The target is the GrdX protein from Peptoniphilus.

Target sequence: MIALKDRYIVITNNSIFKDREDTIYIEGDFIDVLKSVRDYMHKGYLAISHPLPASIRMILSPVRSVIMVDNYSDQELYNKTLEIVESSIISYTNTMGIRKPDYKNIEDYKIIDKNLLYSSFDELHKEKKLVSQLLKEVEI

Starting minibinder: SLALYLRIGISAFRRMEGSKKDQLTLIKFIPKNPDQEPIYEKVKKKILNGEPVSDEELEELFKKSL

Here is the predicted structure of the unmutated complex.
């Protein structure tokens, strides 16, 4: 059995998680989290939560947390996921344009992000195939 | 499928049951179409009154964001 902290890391700019083990804390904006996810993909990690949350869309949130898996070996899934991460960066940049994240409400967004992250881990622990299901939510 | 992401959202709502403020914040910031205003107002009222919110109500509220 693979231990959670040896298998999963979180890339986040949410300060609630700044000192948490298994976390890569990013000082920066939402876009900096997405770029870090891309960089960790190139180091052999695989993003297993969509960089843009699909079930609750908060385009103006300054805060994002993405779950990644260490030591992944499915090359086809890796390539598809990298395309999703790259397109997420482009889509976010185009959608935001000149708009700024809603920093006035950042403390609320941190709490929402925390609960979405914990809920995602709860679902992940229920079934091993959840990783595949999360990634398949973005395929045609 | 949307079903998985809906489960994640509903579970996050349930984790916030100790705080009306947090639940109200979650539903306020979800992108909504104009036709979702009735379900938004219904859920908001239930949270304020301490009434239970059903999974079906949350599915309706979360399902139609643009």
């Amino acid at each position: 059995m693979i231990a959670l902290k040896d298998r999963y890391i979180v890339i986040t700019n949410n300060s609630i998680f700044k000192d948490r083990e298994d976390t890569i804390y990013i000082e920066g904006d939402f876009i900096d989290v997405l770029k870090s996810v891309r960089d960790y993909m190139h180091k052999g990690y695989l993003a297993i939560s969509h960089p843009l949350p699909a079930s609750i869309r908060m385009i103006l949130s300054p805060v994002r947390s993405v779950i990644m898996v260490d030591n992944y070996s499915d090359q086809e899934l890796y390539n598809k996921t990298l395309e999703i991460v790259e397109s997420s960066i482009i889509s976010y940049t185009n959608t935001m344009g000149i708009r700024k994240p809603d920093y006035k409400n950042i403390e609320d967004y941190k709490i929402i992000d925390k609960n979405l992250l914990y809920s995602s881990f709860d679902e992940l622990h229920k079934e091993k195939k959840l990783v595949s299901q999360l990634l398949k939510e973005v395929e045609i | 499928s949307l079903a998985l992401y809906l489960r994640i959202g509903i579970s996050a709502f349930r984790r916030m049951e100790g705080s009306k403020k947090d639940q109200l914040t979650l539903i306020k910031f979800i992108p909504k179409n104009p036709d979702q205003e009735p379900i938004y107002e219904k859920v908001k009222k239930k949270i304020l009154n301490g009434e239970p919110v059903s999974d079906e109500e949350l599915e309706e509220l979360f399902k139609k964001s643009l």

Every structure and binding outcome here is a computed prediction, with nothing measured at the bench.

## Mutant 1: position 8

Can phenylalanine in place of the binder's Ile8 be regarded as beneficial for engaging the target?

Prediction: No, it is detrimental.

Ile8, in the binder's first helix, rests against the target's Glu123 and makes a backbone hydrogen bond to its Ser119. The mutant has no reliable bound pose, perhaps because an aromatic ring fits poorly between the helices. The starting design remains the baseline.

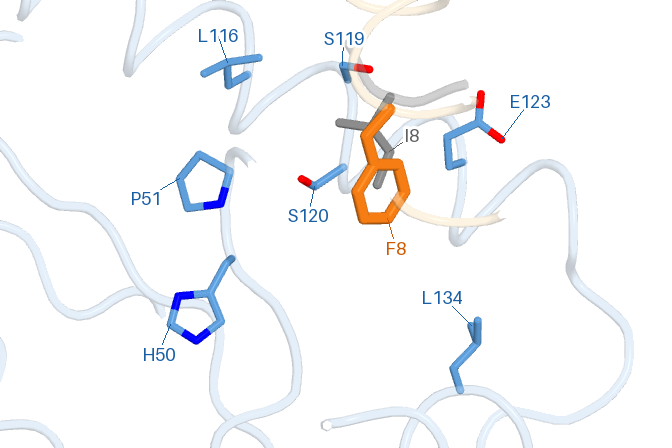
Phenylalanine (orange) in place of Ile8 (gray), with target residues in blue, including Ser119, Ser120 and Glu123. These views use one predicted model apiece and draw its polar contacts as dashes; a bond that most other predictions lack is treated as absent in the text.

## Mutant 2: positions 12 and 25

What happens to binding with glutamate in place of Ala12 and histidine in place of Thr25?

Prediction: Binding gets weaker.

Ala12 nestles against the target's Asn115 and Leu116, while Thr25, in the binder's second helix, meets target Asp108 and Ile112. The mutant cannot be placed with confidence. Glutamate may crowd a tight spot, but either swap could be responsible, and neither is kept.

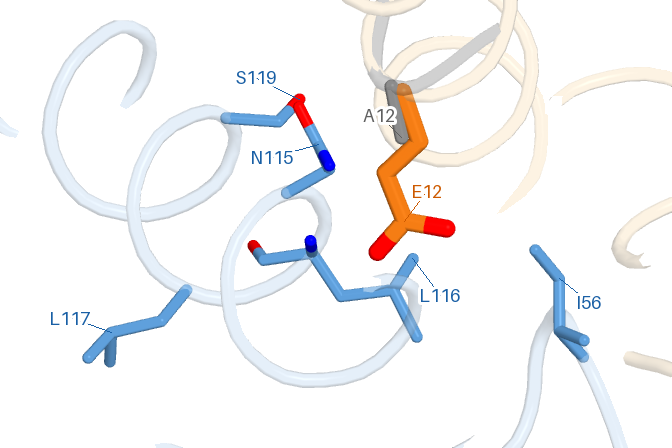
Glutamate in place of Ala12, overlaid on the baseline pose, with target Asn115, Leu116 and Ser119.

## Mutant 3: positions 8 and 62

Is valine in place of Ile8, together with arginine in place of Phe62, a gain or a loss?

Prediction: Seemingly a loss.

Valine shortens the side chain lying against target Glu123. Phe62, in the binder's fourth helix, has no steady contact with GrdX, though it might support the binder's fold. The resulting pose is uncertain and the effects cannot be separated. The baseline stands.

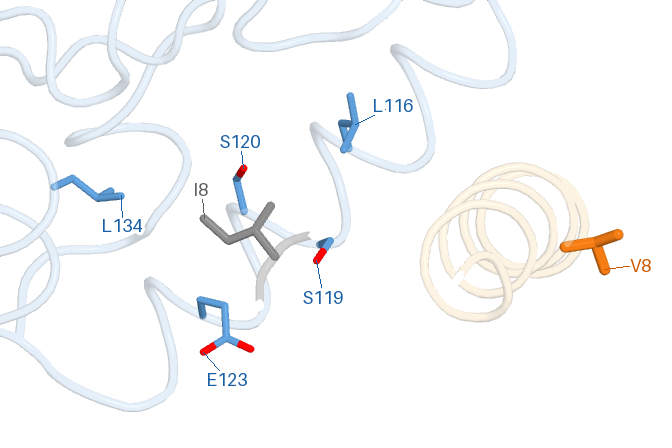
Valine in place of Ile8, overlaid on the baseline pose, with target Ser119, Ser120 and Glu123.

## Mutant 4: position 66

How does aspartate in place of Leu66 stack up against the baseline?

Prediction: Behind it.

Leu66, the binder's last residue, only grazes the target's Arg57. An acidic side chain might seem a natural partner for arginine, yet no convincing complex emerges. So faint a contact does not explain the loss. Leucine stays.

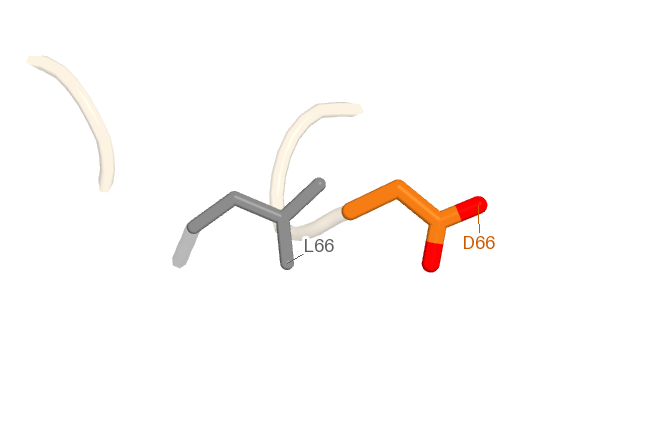
Aspartate in place of Leu66, overlaid on the baseline pose, with no target residue near enough to draw.

## Mutant 5: position 29

Does binding rise with arginine in place of Phe29?

Prediction: Yes, it rises sharply.

From the second helix, Phe29 lies against the target's Asn105, Asp108, Tyr109 and Ile112. Arginine keeps the packing with Asn105, Tyr109 and Ile112, and adds a hydrogen bond to Asn105 and a salt bridge to Asp108. Its hydrocarbon stem and charged tip appear to suit a patch that is both greasy and acidic. Elsewhere, binder Arg7 gains a salt bridge to target Glu127. This mutant becomes the baseline.

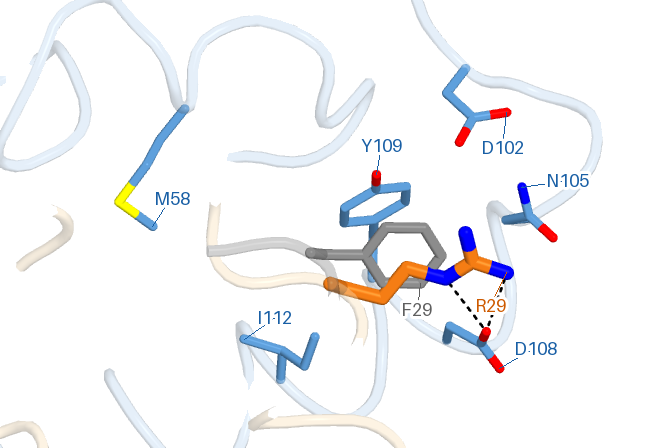
Arginine in place of Phe29, with target Asn105, Asp108, Tyr109 and Ile112.

## Mutant 6: positions 7 and 30

Can valine in place of Arg7, plus phenylalanine in place of Ile30, be considered beneficial?

Prediction: No, the pair is highly detrimental.

Arg7, in the first helix, forms salt bridges with target Glu123 and Glu127, and Ile30, in the second, leans on target Met58. The mutant has no dependable pose. Losing the positive charge is a plausible cause, though the ring may also contribute. Both swaps are dropped.

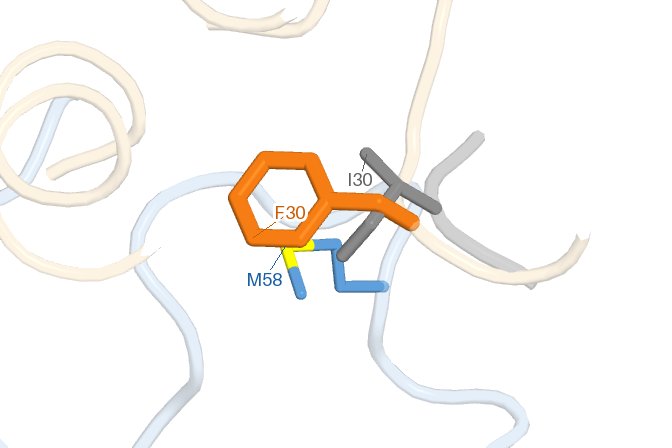
Phenylalanine in place of Ile30, overlaid on the baseline pose, with target Met58.

## Mutant 7: position 31

What happens to binding if we go with valine in place of Pro31?

Prediction: It improves.

Pro31, in the loop after the second helix, sits against target Arg57 and Met58, whereas valine merely brushes Arg57. The gains appear elsewhere: binder Arg29 forms a salt bridge with target Asp102, and binder Ser1 and Met16 settle against target Glu137 and Ile111, respectively. Valine may let the binder seat itself differently. It joins the baseline.

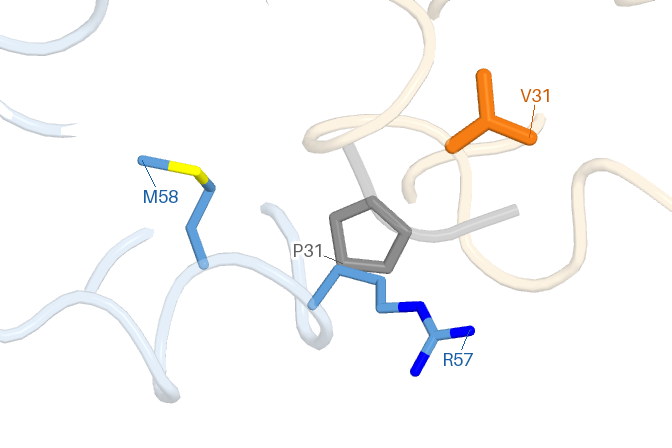
Valine in place of Pro31, with target Arg57 and Met58.

## Mutant 8: position 25

Would isoleucine in place of Thr25 be a gain or a loss?

Prediction: Seemingly neither; a wash.

Both side chains touch the target's Asp108 and Ile112. Both also branch close to the backbone, so shape may matter more here than threonine's hydroxyl group. The baseline keeps threonine.

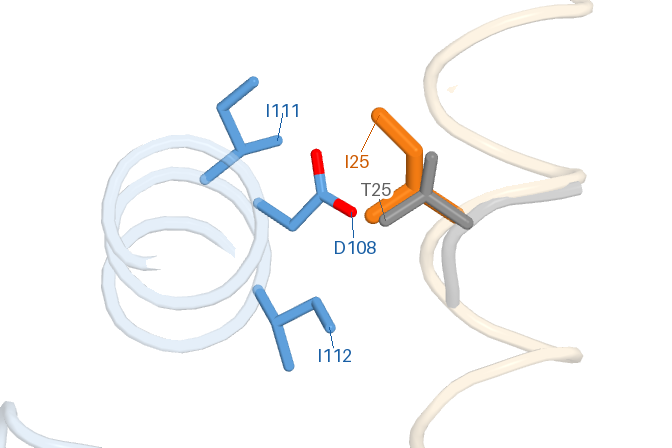
Isoleucine in place of Thr25, with target Asp108, Ile111 and Ile112.

## Mutant 9: positions 1 and 9

How does a mutant with asparagine in place of Ser1 and leucine in place of Gly9 compare with the baseline?

Prediction: It comes out ahead.

Gly9 has no stable contact with GrdX, but leucine reaches from the first helix to target Leu116. At the binder's tip, asparagine gives up Ser1's packing and backbone hydrogen bond with target Glu137. Binder Leu4 also leaves Glu137, and binder Met16 leaves target Ile111. The new hydrophobic contact, along with leucine's greater liking for helices, may outweigh these losses, although neither swap is tested alone. Both are carried forward.

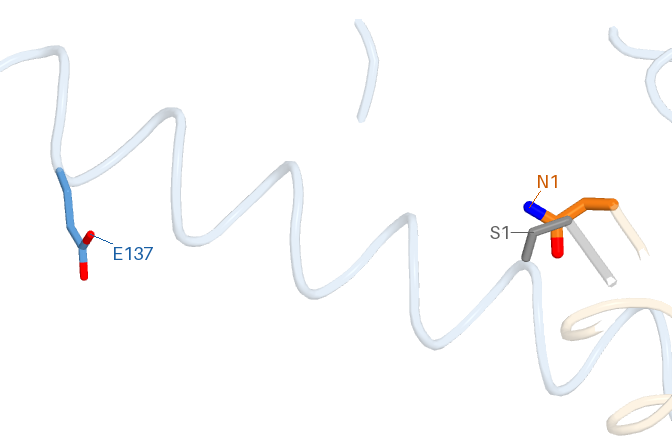
Asparagine in place of Ser1, with target Glu137.

## Mutant 10: positions 12 and 66

Does binding rise with arginine in place of Ala12 and glycine in place of Leu66?

Prediction: No, it falls steeply.

In the baseline, Ala12 fits against target Asn115 and Leu116, with a backbone hydrogen bond to Ser119, while binder Leu66 touches target Ala54. The mutant's placement is unreliable. Arginine is probably too large, but removing the terminal leucine's side chain could matter too. Neither swap is retained.

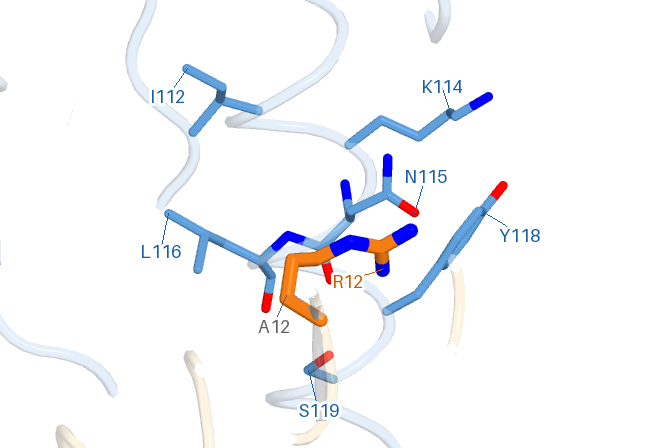
Arginine in place of Ala12, overlaid on the baseline pose, with target Asn115, Leu116 and Ser119.

## Mutant 11: position 4

Is alanine in place of Leu4 beneficial for engaging the target?

Prediction: No, it is detrimental.

Leu4, early in the first helix, lies against the target's Glu123. Alanine makes no lasting contact, presumably because its methyl group cannot span the gap. The baseline is unchanged.

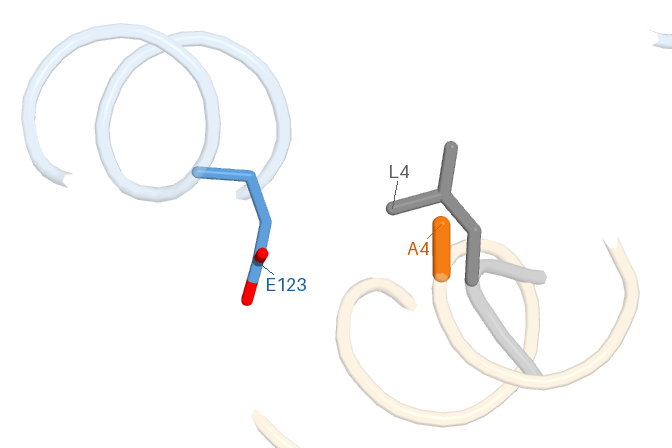
Alanine in place of Leu4, with target Glu123.

## Mutant 12: position 31

What does glycine in place of Val31 do to binding?

Prediction: Binding gets much weaker.

Like valine, glycine hardly touches target Arg57. Next door, however, binder Lys32 loses its backbone hydrogen bond to that arginine. Glycine may leave the loop too floppy, with valine offering a middle ground between this freedom and proline's rigidity. Valine stays.

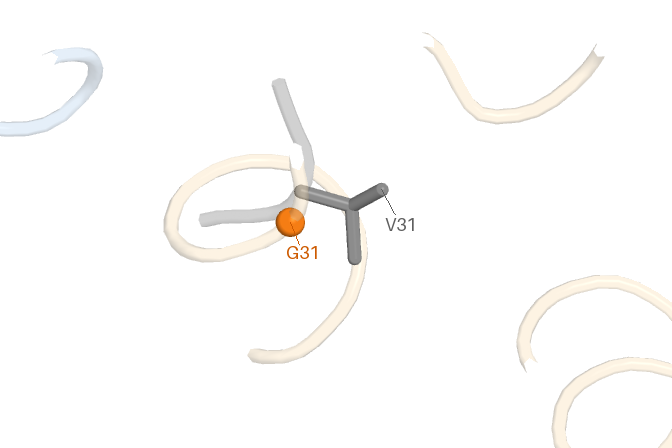
Glycine in place of Val31, with no target residue close enough to show.

## Mutant 13: position 4

Is asparagine in place of Leu4 a gain or a loss for binding?

Prediction: Seemingly a large loss.

Leucine packs against target Glu123, while the asparagine mutant yields no trustworthy pose. Asparagine is similar in size but polar and less at home in a helix. Taken with the alanine result, this suggests a need for both reach and hydrophobic character. Leucine is kept.

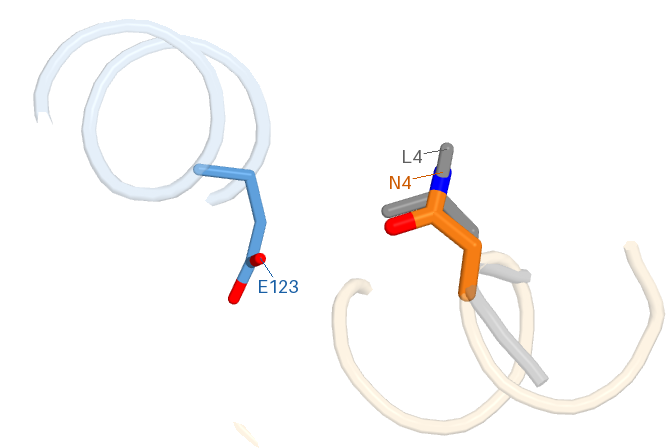
Asparagine in place of Leu4, overlaid on the baseline pose, with target Glu123.

## Mutant 14: position 7

How does proline in place of Arg7 stack up against the baseline?

Prediction: Far behind it.

Arg7's salt bridge to target Glu123 gives way to a glancing touch. Binder Leu4 also shifts from Glu123 to the target's Gln133. Proline removes the charge and, lacking a backbone amide hydrogen, may distort the first helix as well. Arginine stays.

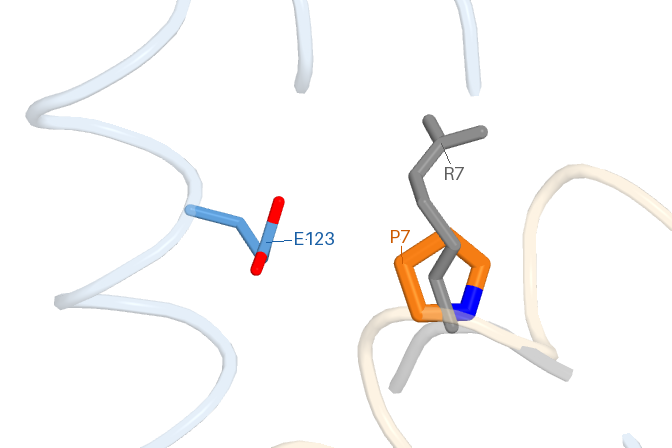
Proline in place of Arg7, with target Glu123.

## Mutant 15: position 30

Does binding rise with phenylalanine in place of Ile30 on its own?

Prediction: No, it falls.

The ring still meets the target's Ser55 and Met58, but Ile30's backbone hydrogen bond to Ser55 is gone, and binder Lys32 loses touch with target Ile56. The extra bulk may nudge this stretch of backbone away. The baseline keeps isoleucine.

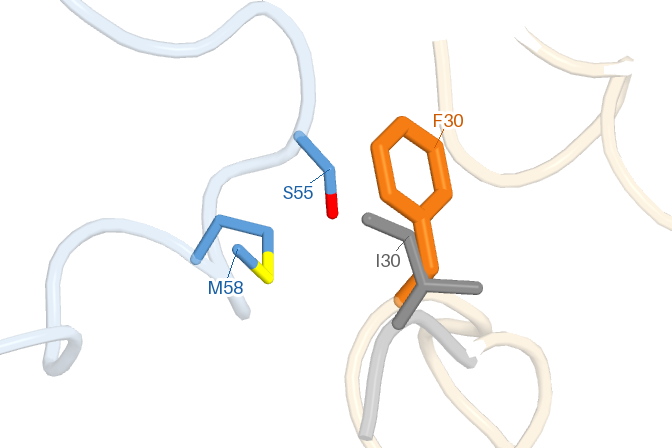
Phenylalanine in place of Ile30, with target Ser55 and Met58.

## Mutant 16: position 12

Can leucine in place of Ala12 be regarded as beneficial?

Prediction: No, it is strongly detrimental.

Alanine tucks against target Asn115 and Leu116, with a backbone hydrogen bond to Ser119. With leucine, the binder finds no convincing fit. This swap comes alone and adds no charge, so size is the likely problem, consistent with the mutants carrying glutamate or arginine here. Alanine remains.

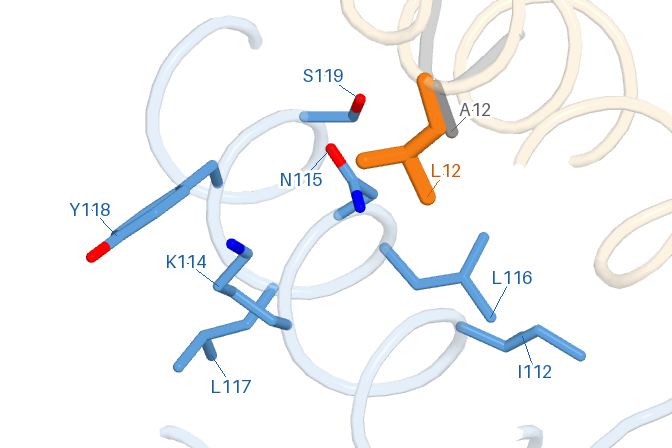
Leucine in place of Ala12, overlaid on the baseline pose, with target Asn115, Leu116 and Ser119.

## What GrdX wants from a binder

The best design overall is mutant 9, predicted to bind far better than the start. It carries asparagine in place of Ser1, leucine in place of Gly9, arginine in place of Phe29 and valine in place of Pro31.

Final sequence: NLALYLRILISAFRRMEGSKKDQLTLIKRIVKNPDQEPIYEKVKKKILNGEPVSDEELEELFKKSL

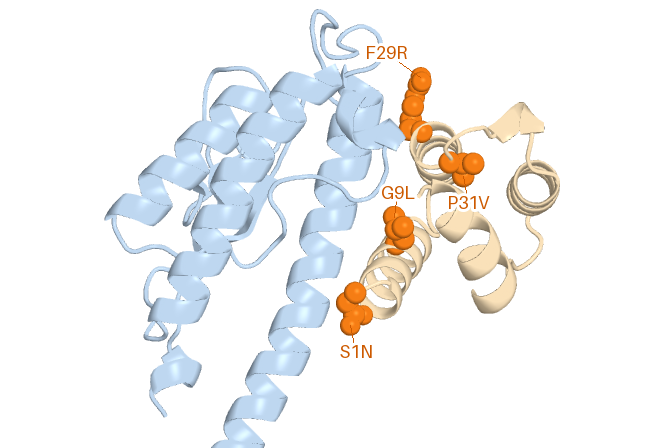
The final complex, with the target pale blue, the binder pale orange and side chains that differ from the start as orange spheres.

The predictions favor positive charges facing the target's acidic residues: binder Arg7, Arg15 and Arg29 pair with target Glu123, Asp122 and Asp108, respectively. Arg29 brings the largest predicted gain, while Arg15 is never varied.

Along the binder's first helix, they favor nonpolar side chains sized to their surroundings: Leu4 and Ile8 against target Glu123, a small Ala12 against target Asn115 and Leu116, and probably Leu9 beside that same leucine. Further along, binder Ile30 suits target Ser55 and Met58, and Val31 seems to help the binder's loop hold Lys32 against the target. Binder position 25 accepts threonine or isoleucine.

The changes to avoid in the binder, by these predictions, are extra bulk at position 12, phenylalanine at 8 or 30, alanine or asparagine at 4, proline at 7, glycine at 31 and aspartate at 66.